The difficulty of this site is its mixed character. The target, an SMI1/KNR4 family protein from Bacillales, offers a few greasy side chains set among acidic and basic ones, with exposed polar groups between them. A nanobody has to cover the greasy patches while matching each charge with an opposite or neutral partner. Every structure here is modelled, and every effect on binding is judged in silico from a model's score for the interface; nothing has been measured. Both chains are numbered sequentially from their first residue, so nanobody positions do not follow an antibody numbering scheme.

Target sequence: MRGKKFPRELKQFYNEIGYGFVCKSIESRFNRIMGPGSVLDFINGEDIYLDDIRLDHYTDENELVFYEVSELSCLVMNLDEEDTDGCCPIYYEGDLIANSLEDFLRKMNRNPNYYLKK

Starting nanobody: EVQLVESGGGVVQPGGSLRLSCAASGSISGFTVMAWYRQAPGKQRELVALIFSSGRTYSADSVKGRFTISRVNAKDTVYLQMNSLRPEDTALYYCYMERGGDSGIGFYWGQGTLVTVSS

Computed backbone of the complex, before any changes:
Amino acid sequence: MRGKKFPRELKQFYNEIGYGFVCKSIESRFNRIMGPGSVLDFINGEDIYLDDIRLDHYTDENELVFYEVSELSCLVMNLDEEDTDGCCPIYYEGDLIANSLEDFLRKMNRNPNYYLKK
Amino acid sequence: EVQLVESGGGVVQPGGSLRLSCAASGSISGFTVMAWYRQAPGKQRELVALIFSSGRTYSADSVKGRFTISRVNAKDTVYLQMNSLRPEDTALYYCYMERGGDSGIGFYWGQGTLVTVSS
């Protein structure tokens, strides 16, 4: 890992709940929470992410890509804004969409498309 | 639902310029990302440039500084300004859009417009 550390809430999520696809649509190929191996592979540009075009525009050292939206876009956690409970805010293309992973998951449960522009 | 139609392709000399247009049959105000891809004969389709709904853009290294993607929501149109064209830019250029909706993300492709750069 290039000096990045998993936020405490994300580690807890991996240990207690898991990861995988959050929702499906007939037109979507992704919408998944990346496992810790995939997060590391994305950071390092390895395995299934070798030559992935998203590596070229998700380059901020202060952001952790943890969720694949589509072939072109991801969600990120802002690592500089981790709070004392280990929660990081989540952004979609600069828009704050959740204050924590738990907040994100609750919103996704109500409407899995809540952060998408309409 | 949404149809994308590209135009502006043609034959141009090296060093020349072209402006590609991608017109949508519906509003593009709901898009999350729009992009231009290209495919040269015998090669894989590759990303050329993209624009997010935020206005943030990206261009591939091979075209950086020469190609610029932009949008005009009032015309439901995305443009690719292509300057300093080279023979290796010869390809079929495709418009692509991801659009959010109640059913999730929709993916839309145009049919392509041919750009030929030759002396």

In the starting model, the binder's V33, L50 and Y96 rest against the target's L72, and its L47 covers I53. Binder F52 lies against target H57 and E93, while binder Y58 meets target D56. In CDR3, E98 hydrogen-bonds to S70, D102 forms a salt bridge with K118, I105 contacts V69 and L116, and F107 covers E27 and S28. This design is the first parent.

## Variant 1: F52E/I105S

This variant scores below the parent, which is kept. F52 in CDR2 lies against target H57 and E93, and I105 in CDR3 against V69 and L116. The model places neither replacement reliably, so no new contacts can be read. A likely factor is charge: a glutamate at 52 would sit near the target's own acidic E93.

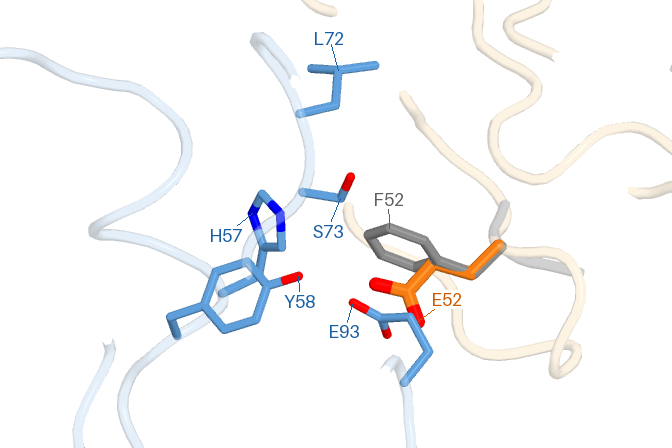
Close-up of F52E laid onto the parent's pose, near target H57, L72 and E93; the old side chain is gray, the new one orange and the target's residues blue. Only one of the repeated predictions is pictured each time, with dashes for its possible hydrogen bonds; the text follows the consensus of the predictions, so the two can differ.

## Variant 2: E98L/F107K

The double mutation is predicted to weaken binding, and the parent stays in place. Both positions are in CDR3, where E98 hydrogen-bonds to target S70 and F107 covers E27 and S28. The new side chains have no dependable placement. Leucine cannot form a hydrogen bond through its side chain, which probably costs the link to S70; the share due to F107K is unknown.

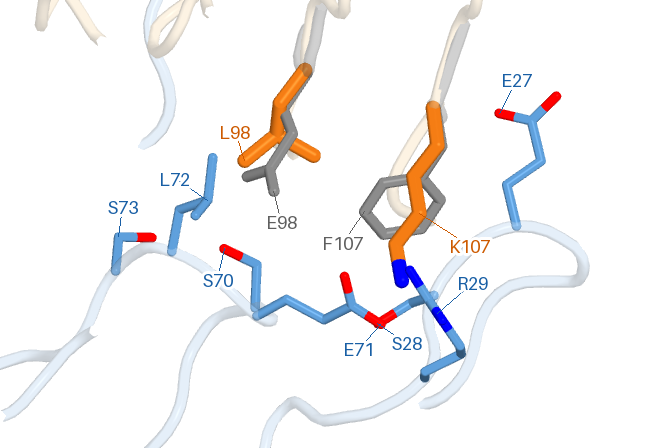
Close-up of F107K and E98L laid onto the parent's pose, near target E27, S28 and S70.

## Variant 3: G100A/F107H

Predicted affinity is lower than the parent's, so neither mutation is carried forward. G100, in CDR3, only grazes target L116 and K117, whereas F107 makes fuller contact with E27 and S28. Neither new residue is positioned with confidence. Histidine is smaller and more polar than phenylalanine, which may reduce the contact at 107, but the pair cannot be separated.

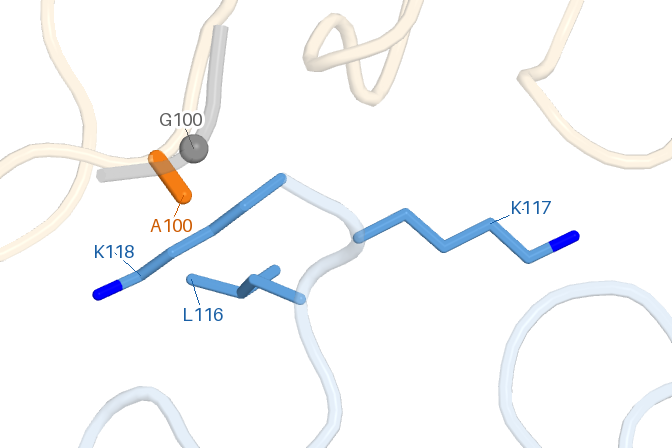
Close-up of G100A, near target L116, K117 and K118.

## Variant 4: T32D/R56K/G100F

This triple variant scores below the parent, which remains the reference. In the parent all three residues touch the target lightly: T32 (CDR1) at Y92, R56 (CDR2) at H57, and G100 (CDR3) at L116 and K117. None of the replacements has a trustworthy position. One plausible problem is T32D, which brings a negative charge close to a stretch of target that includes acidic E93.

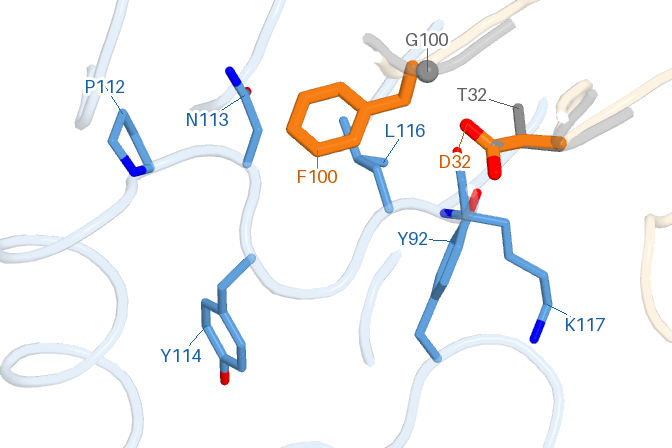
Close-up of G100F and T32D laid onto the parent's pose, near target Y92, L116 and K117.

## Variant 5: G30Y/R99G

The pair is predicted to strengthen binding, and both mutations pass into the new parent. At position 30 in CDR1, glycine only brushes target K117 and K118; tyrosine rests firmly against K118, probably because its large ring offers far more surface. In CDR3, R99 has no lasting contact, and G99 lightly touches L116 and K117. The binding pose also shifts. Binder Y58 gains packing and a hydrogen bond to target H57, and the backbone of G104 hydrogen-bonds to N113, while I105 loses L116. How much each mutation contributes is not resolved.

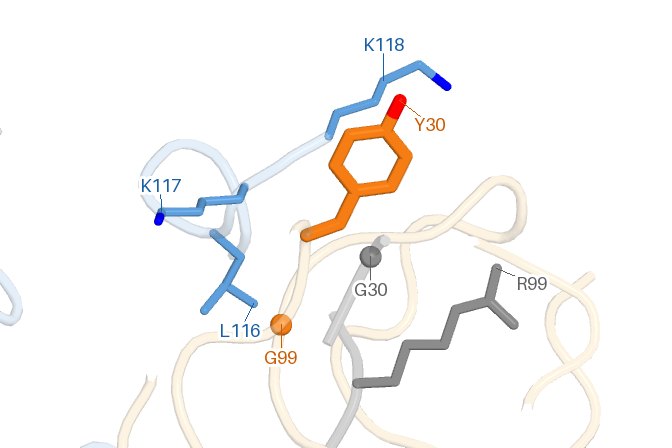
Close-up of G30Y and R99G, near target L116, K117 and K118.

## Variant 6: Y96L/G100D

This variant is predicted to diminish binding greatly, and the parent is retained. Y96 in CDR3 lies against target S28 and L72, and G100 pairs with K117, backbone to backbone. Both contacts become uncertain in the variant. Leucine is smaller than tyrosine and lacks its ring, so it likely covers less of this surface. The part played by G100D cannot be isolated.

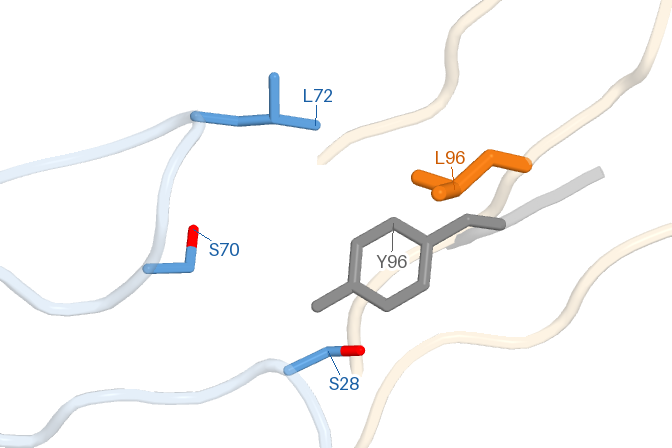
Close-up of Y96L, near target S28, S70 and L72.

## Variant 7: T32H/F52Y/F107V

Predicted affinity is higher than the parent's, and all three mutations are carried forward. In CDR1, H32 keeps the threonine's contacts with target Y92 and E93 and adds a hydrogen bond to D95. In CDR2, Y52 still lies against H57 and E93 and now hydrogen-bonds to the backbone of L72. In CDR3, V107 keeps R29 but gives up I26, and W109 exchanges a hydrogen bond to E27 for one to S28. The gain plausibly comes from polar groups added without losing the existing packing at 32 and 52, though the three mutations were tested only together.

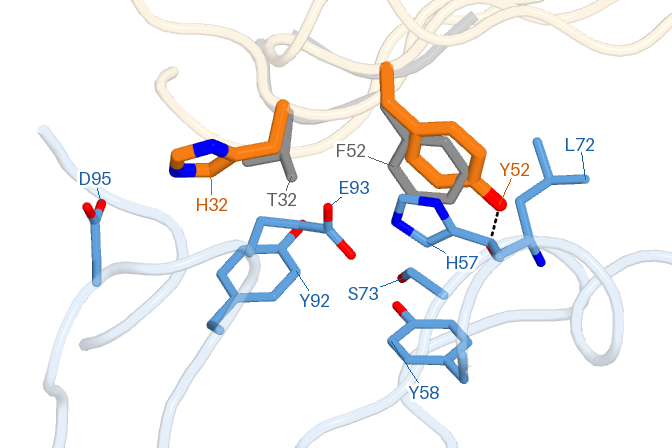
Close-up of F52Y and T32H, near target H57, L72, Y92, E93 and D95.

## Variant 8: E98D/G99F/I105Y

The triple mutation scores far below the parent, which stands. In CDR3 of the parent, E98 hydrogen-bonds to target S70, S73 and Y92; G99 skims Y92 and L116; and I105 lies against I26 while its backbone hydrogen-bonds to R29. None of these can be traced with confidence in the variant. Aspartate keeps the charge of glutamate but is shorter, so it may not reach all three partners.

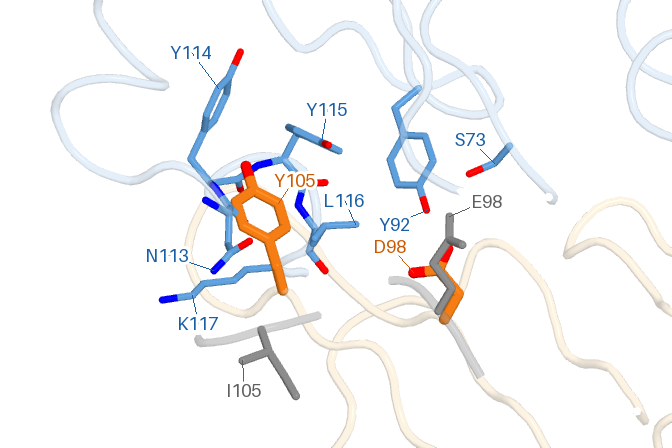
Close-up of I105Y and E98D laid onto the parent's pose, near target S73, Y92, N113 and L116.

## Variant 9: E98F/G106A

This pair is predicted to weaken binding strongly, and the parent does not change. E98 holds its hydrogen bonds to target S70, S73 and Y92, while G106, also in CDR3, barely meets L116. The model gives no reliable position for either new residue. Phenylalanine has the bulk but no polar group to replace those hydrogen bonds, a probable reason for at least part of the loss.

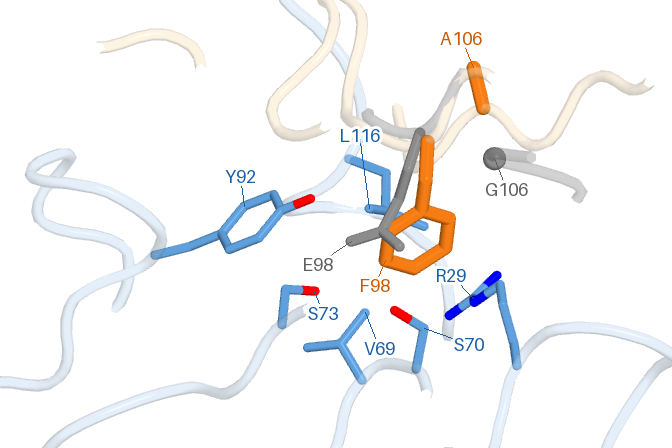
Close-up of E98F and G106A laid onto the parent's pose, near target S70, S73, Y92 and L116.

## Variant 10: Y52F/E98L

Predicted affinity is much lower, so the parent keeps both of its residues. Y52 in CDR2 packs against target H57 and E93 and hydrogen-bonds to the backbone of L72; E98 in CDR3 bonds to S70, S73 and Y92. The replacements are not placed dependably. Both remove side-chain polar groups that hydrogen-bond in the parent, which fits the large drop without dividing it between them.

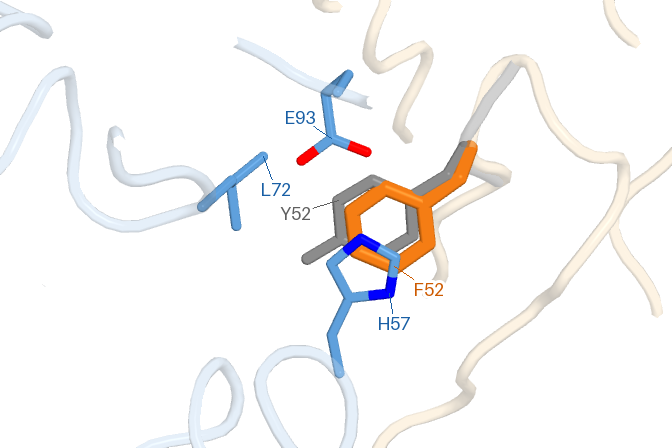
Close-up of Y52F laid onto the parent's pose, near target H57, L72 and E93.

## Variant 11: L50M/I105E/G106I

This variant scores far below the parent, which is kept. Some contacts grow: M50 in CDR2 holds target I53 and adds L72, and I106 in CDR3 reaches R29 and L116. Others fail. E105 loses I26 and the backbone hydrogen bond to R29, touching only N113 lightly, while V107 leaves R29 and W109 loses S28. Putting a charged side chain where isoleucine met greasy I26 is a likely cost, though not necessarily the only one.

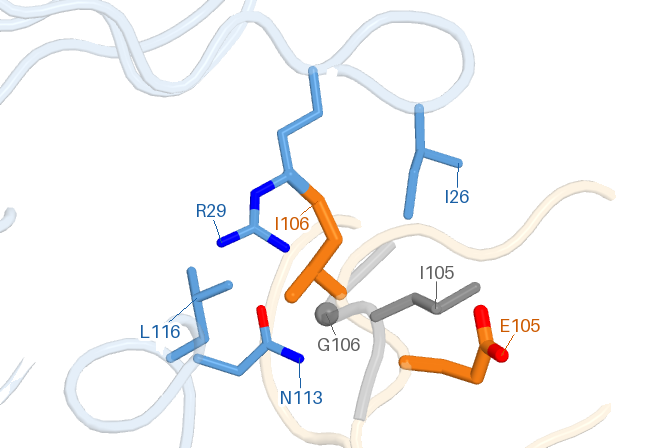
Close-up of G106I and I105E, near target I26, R29, N113 and L116.

## Variant 12: A35Y/G104H

The two mutations are predicted to diminish binding greatly, and neither is adopted. A35, in CDR1, makes slight contact with target L72; G104, in CDR3, makes slight contact with N113. Neither new side chain settles into a confident position. Both are much larger than what they replace, so crowding is a reasonable suspicion, but the contacts cannot confirm it.

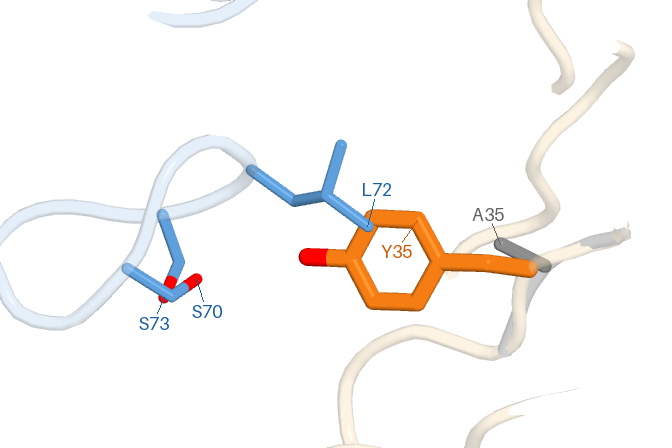
Close-up of A35Y laid onto the parent's pose, near target S70, L72 and S73.

## Variant 13: R56Y/G101K

This variant scores below the parent, which holds its place. Binder R56, in CDR2, hydrogen-bonds to the backbone of target D56; Y56 instead packs against target D56 and H57. In CDR3, K101 touches L116 and K117 no more firmly than glycine did, and framework L47 loses I53. A lysine beside the target's K117 puts like charges together, which may contribute.

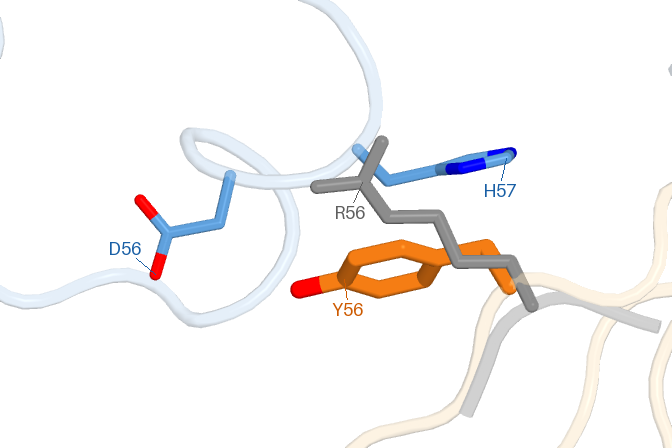
Close-up of R56Y, near target D56 and H57.

## Variant 14: R56L/G104T

Predicted affinity is essentially unchanged, and the parent is retained. L56 trades the hydrogen bond to the backbone of target D56 for packing on H57, and the backbone of T104 hydrogen-bonds to N113. Elsewhere L47 loses I53, Y52 loses E93, and W109 moves its hydrogen bond from S28 to E27. Gains and losses appear to offset one another.

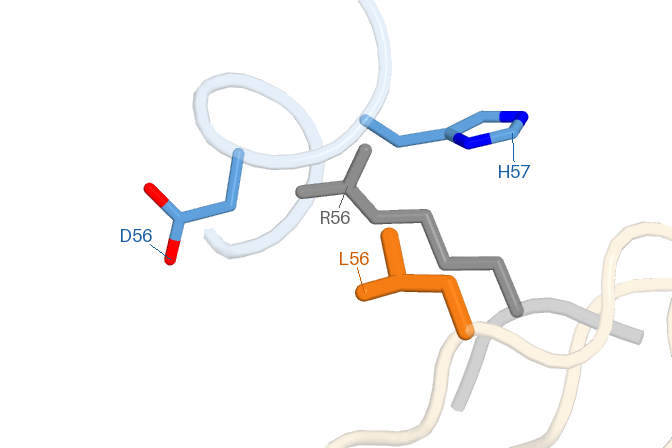
Close-up of R56L, near target D56 and H57.

## Variant 15: G99L/G106V

The pair is predicted to weaken binding, so both glycines stay. In the parent these CDR3 residues touch the target lightly, G99 at Y92 and L116, G106 at L116; L99 and V106 have no lasting contact at all. The pose moves. Y30 and H32 now reach L116, and H32 hydrogen-bonds to Y92, but H32 leaves E93 and framework Y37 loses E71. The added bulk may be what displaces the loop.

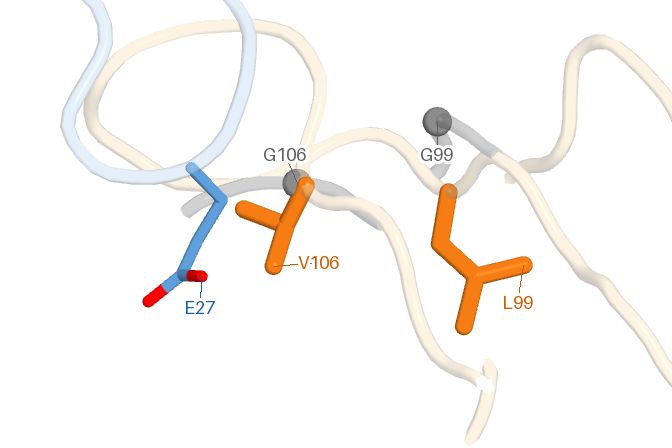
Close-up of G106V and G99L, with the old binder laid onto the new pose, near target E27.

## Variant 16: Y52T/S103E

This variant scores below the parent, which is unchanged. Y52 packs against target H57 and E93 and hydrogen-bonds to the backbone of L72; T52 only grazes H57 and E93. S103, in CDR3, has no steady contact either before or after mutation. H32 gains L116, while Y30 loses K118. Threonine is probably too small to cover what tyrosine covered.

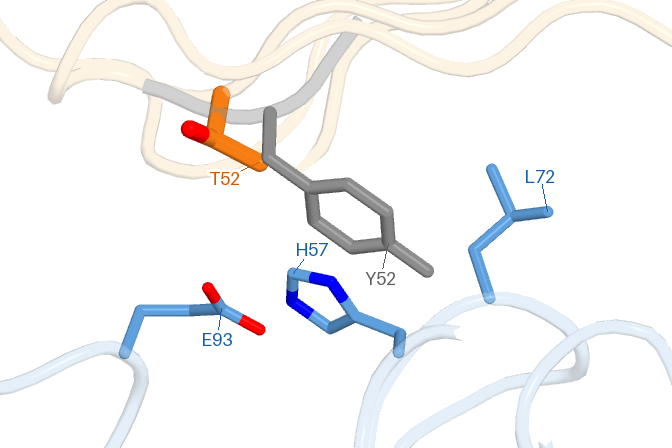
Close-up of Y52T, near target H57, L72 and E93.

## Variant 17: L50V/I105L

The double mutation is predicted to boost binding, and both changes join the parent. In CDR2, V50 contacts target L72 where L50 contacted I53. In CDR3, L105 keeps the packing on I26 and the backbone hydrogen bond to R29. G101 gains a backbone-to-backbone hydrogen bond with K118, and W109 loses its bond to S28. Both replacements remain greasy, as their surroundings favor, but the contacts do not show which one matters more.

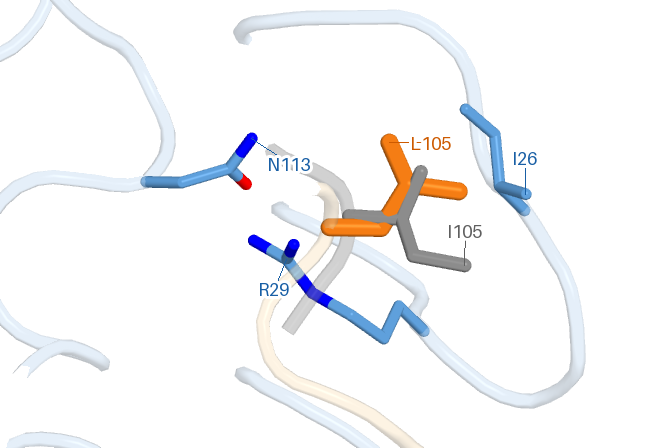
Close-up of I105L, near target I26, R29 and N113.

## Variant 18: G99Y/G106Y

Predicted affinity is far lower, and the parent keeps its glycines. Neither tyrosine finds a steady partner on the target. Y30 loses K118, and the backbone hydrogen bonds from G100 to L116 and from G101 to K118 disappear. Two large side chains probably disturb the loop that makes those bonds.

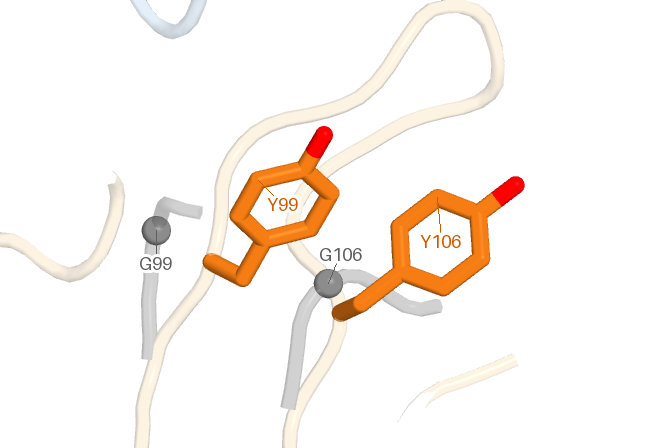
Close-up of G99Y and G106Y, with the old binder laid onto the new pose; no target residue is close enough to be drawn.

## The overall best design

The best design is the parent left by the L50V/I105L variant. It combines G30Y, T32H, L50V, F52Y, R99G, I105L and F107V, and it scores far above the starting nanobody, with a confident modelled interface.

Final nanobody: EVQLVESGGGVVQPGGSLRLSCAASGSISYFHVMAWYRQAPGKQRELVAVIYSSGRTYSADSVKGRFTISRVNAKDTVYLQMNSLRPEDTALYYCYMEGGGDSGLGVYWGQGTLVTVSS

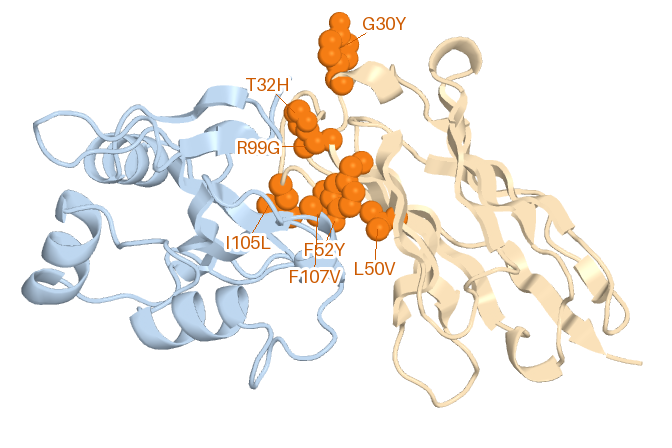
The whole final complex, with the target pale blue, the binder pale orange, and the side chains that differ from the start shown as orange spheres.

## What this target wants from a binder

The predictions favor a greasy center with polar contacts around it. Binder V33, Y37, L47, V50 and Y96 gather around target L72, with L47 also covering I53. Small or medium greasy side chains suit 50, and the aromatic ring at 96 looks worth keeping, although Y96L was tried only alongside G100D.

Around that center, the favored side chains combine surface with a polar group. Tyrosine at 52 packs on H57 and E93 and bonds to the backbone of L72; phenylalanine, threonine and glutamate there all belong to variants that score lower. Histidine at 32 suits the acidic edge formed by E93 and D95, where aspartate appears unsuitable. Tyrosine at 30 covers K118, which also pairs with binder D102. Y58 serves I53, D56 and H57.

In CDR3, glutamate at 98 is the clearest polar requirement, since it bonds to S70, S73 and Y92. Every variant with leucine, phenylalanine or aspartate there scores lower, though always with a second mutation present. Position 105 favors leucine or isoleucine over serine, glutamate or tyrosine, and valine at 107 is preferred to the lysine and histidine tried earlier.

The predictions advise against bulk at 99 and 106, where changing both glycines together lowers the score with either leucine and valine or two tyrosines. G100 also seems best left alone, and A35 best kept small, with the doubt that comes from combined mutations. Position 56 looks more forgiving: leucine there, paired with threonine at 104, leaves the prediction about level.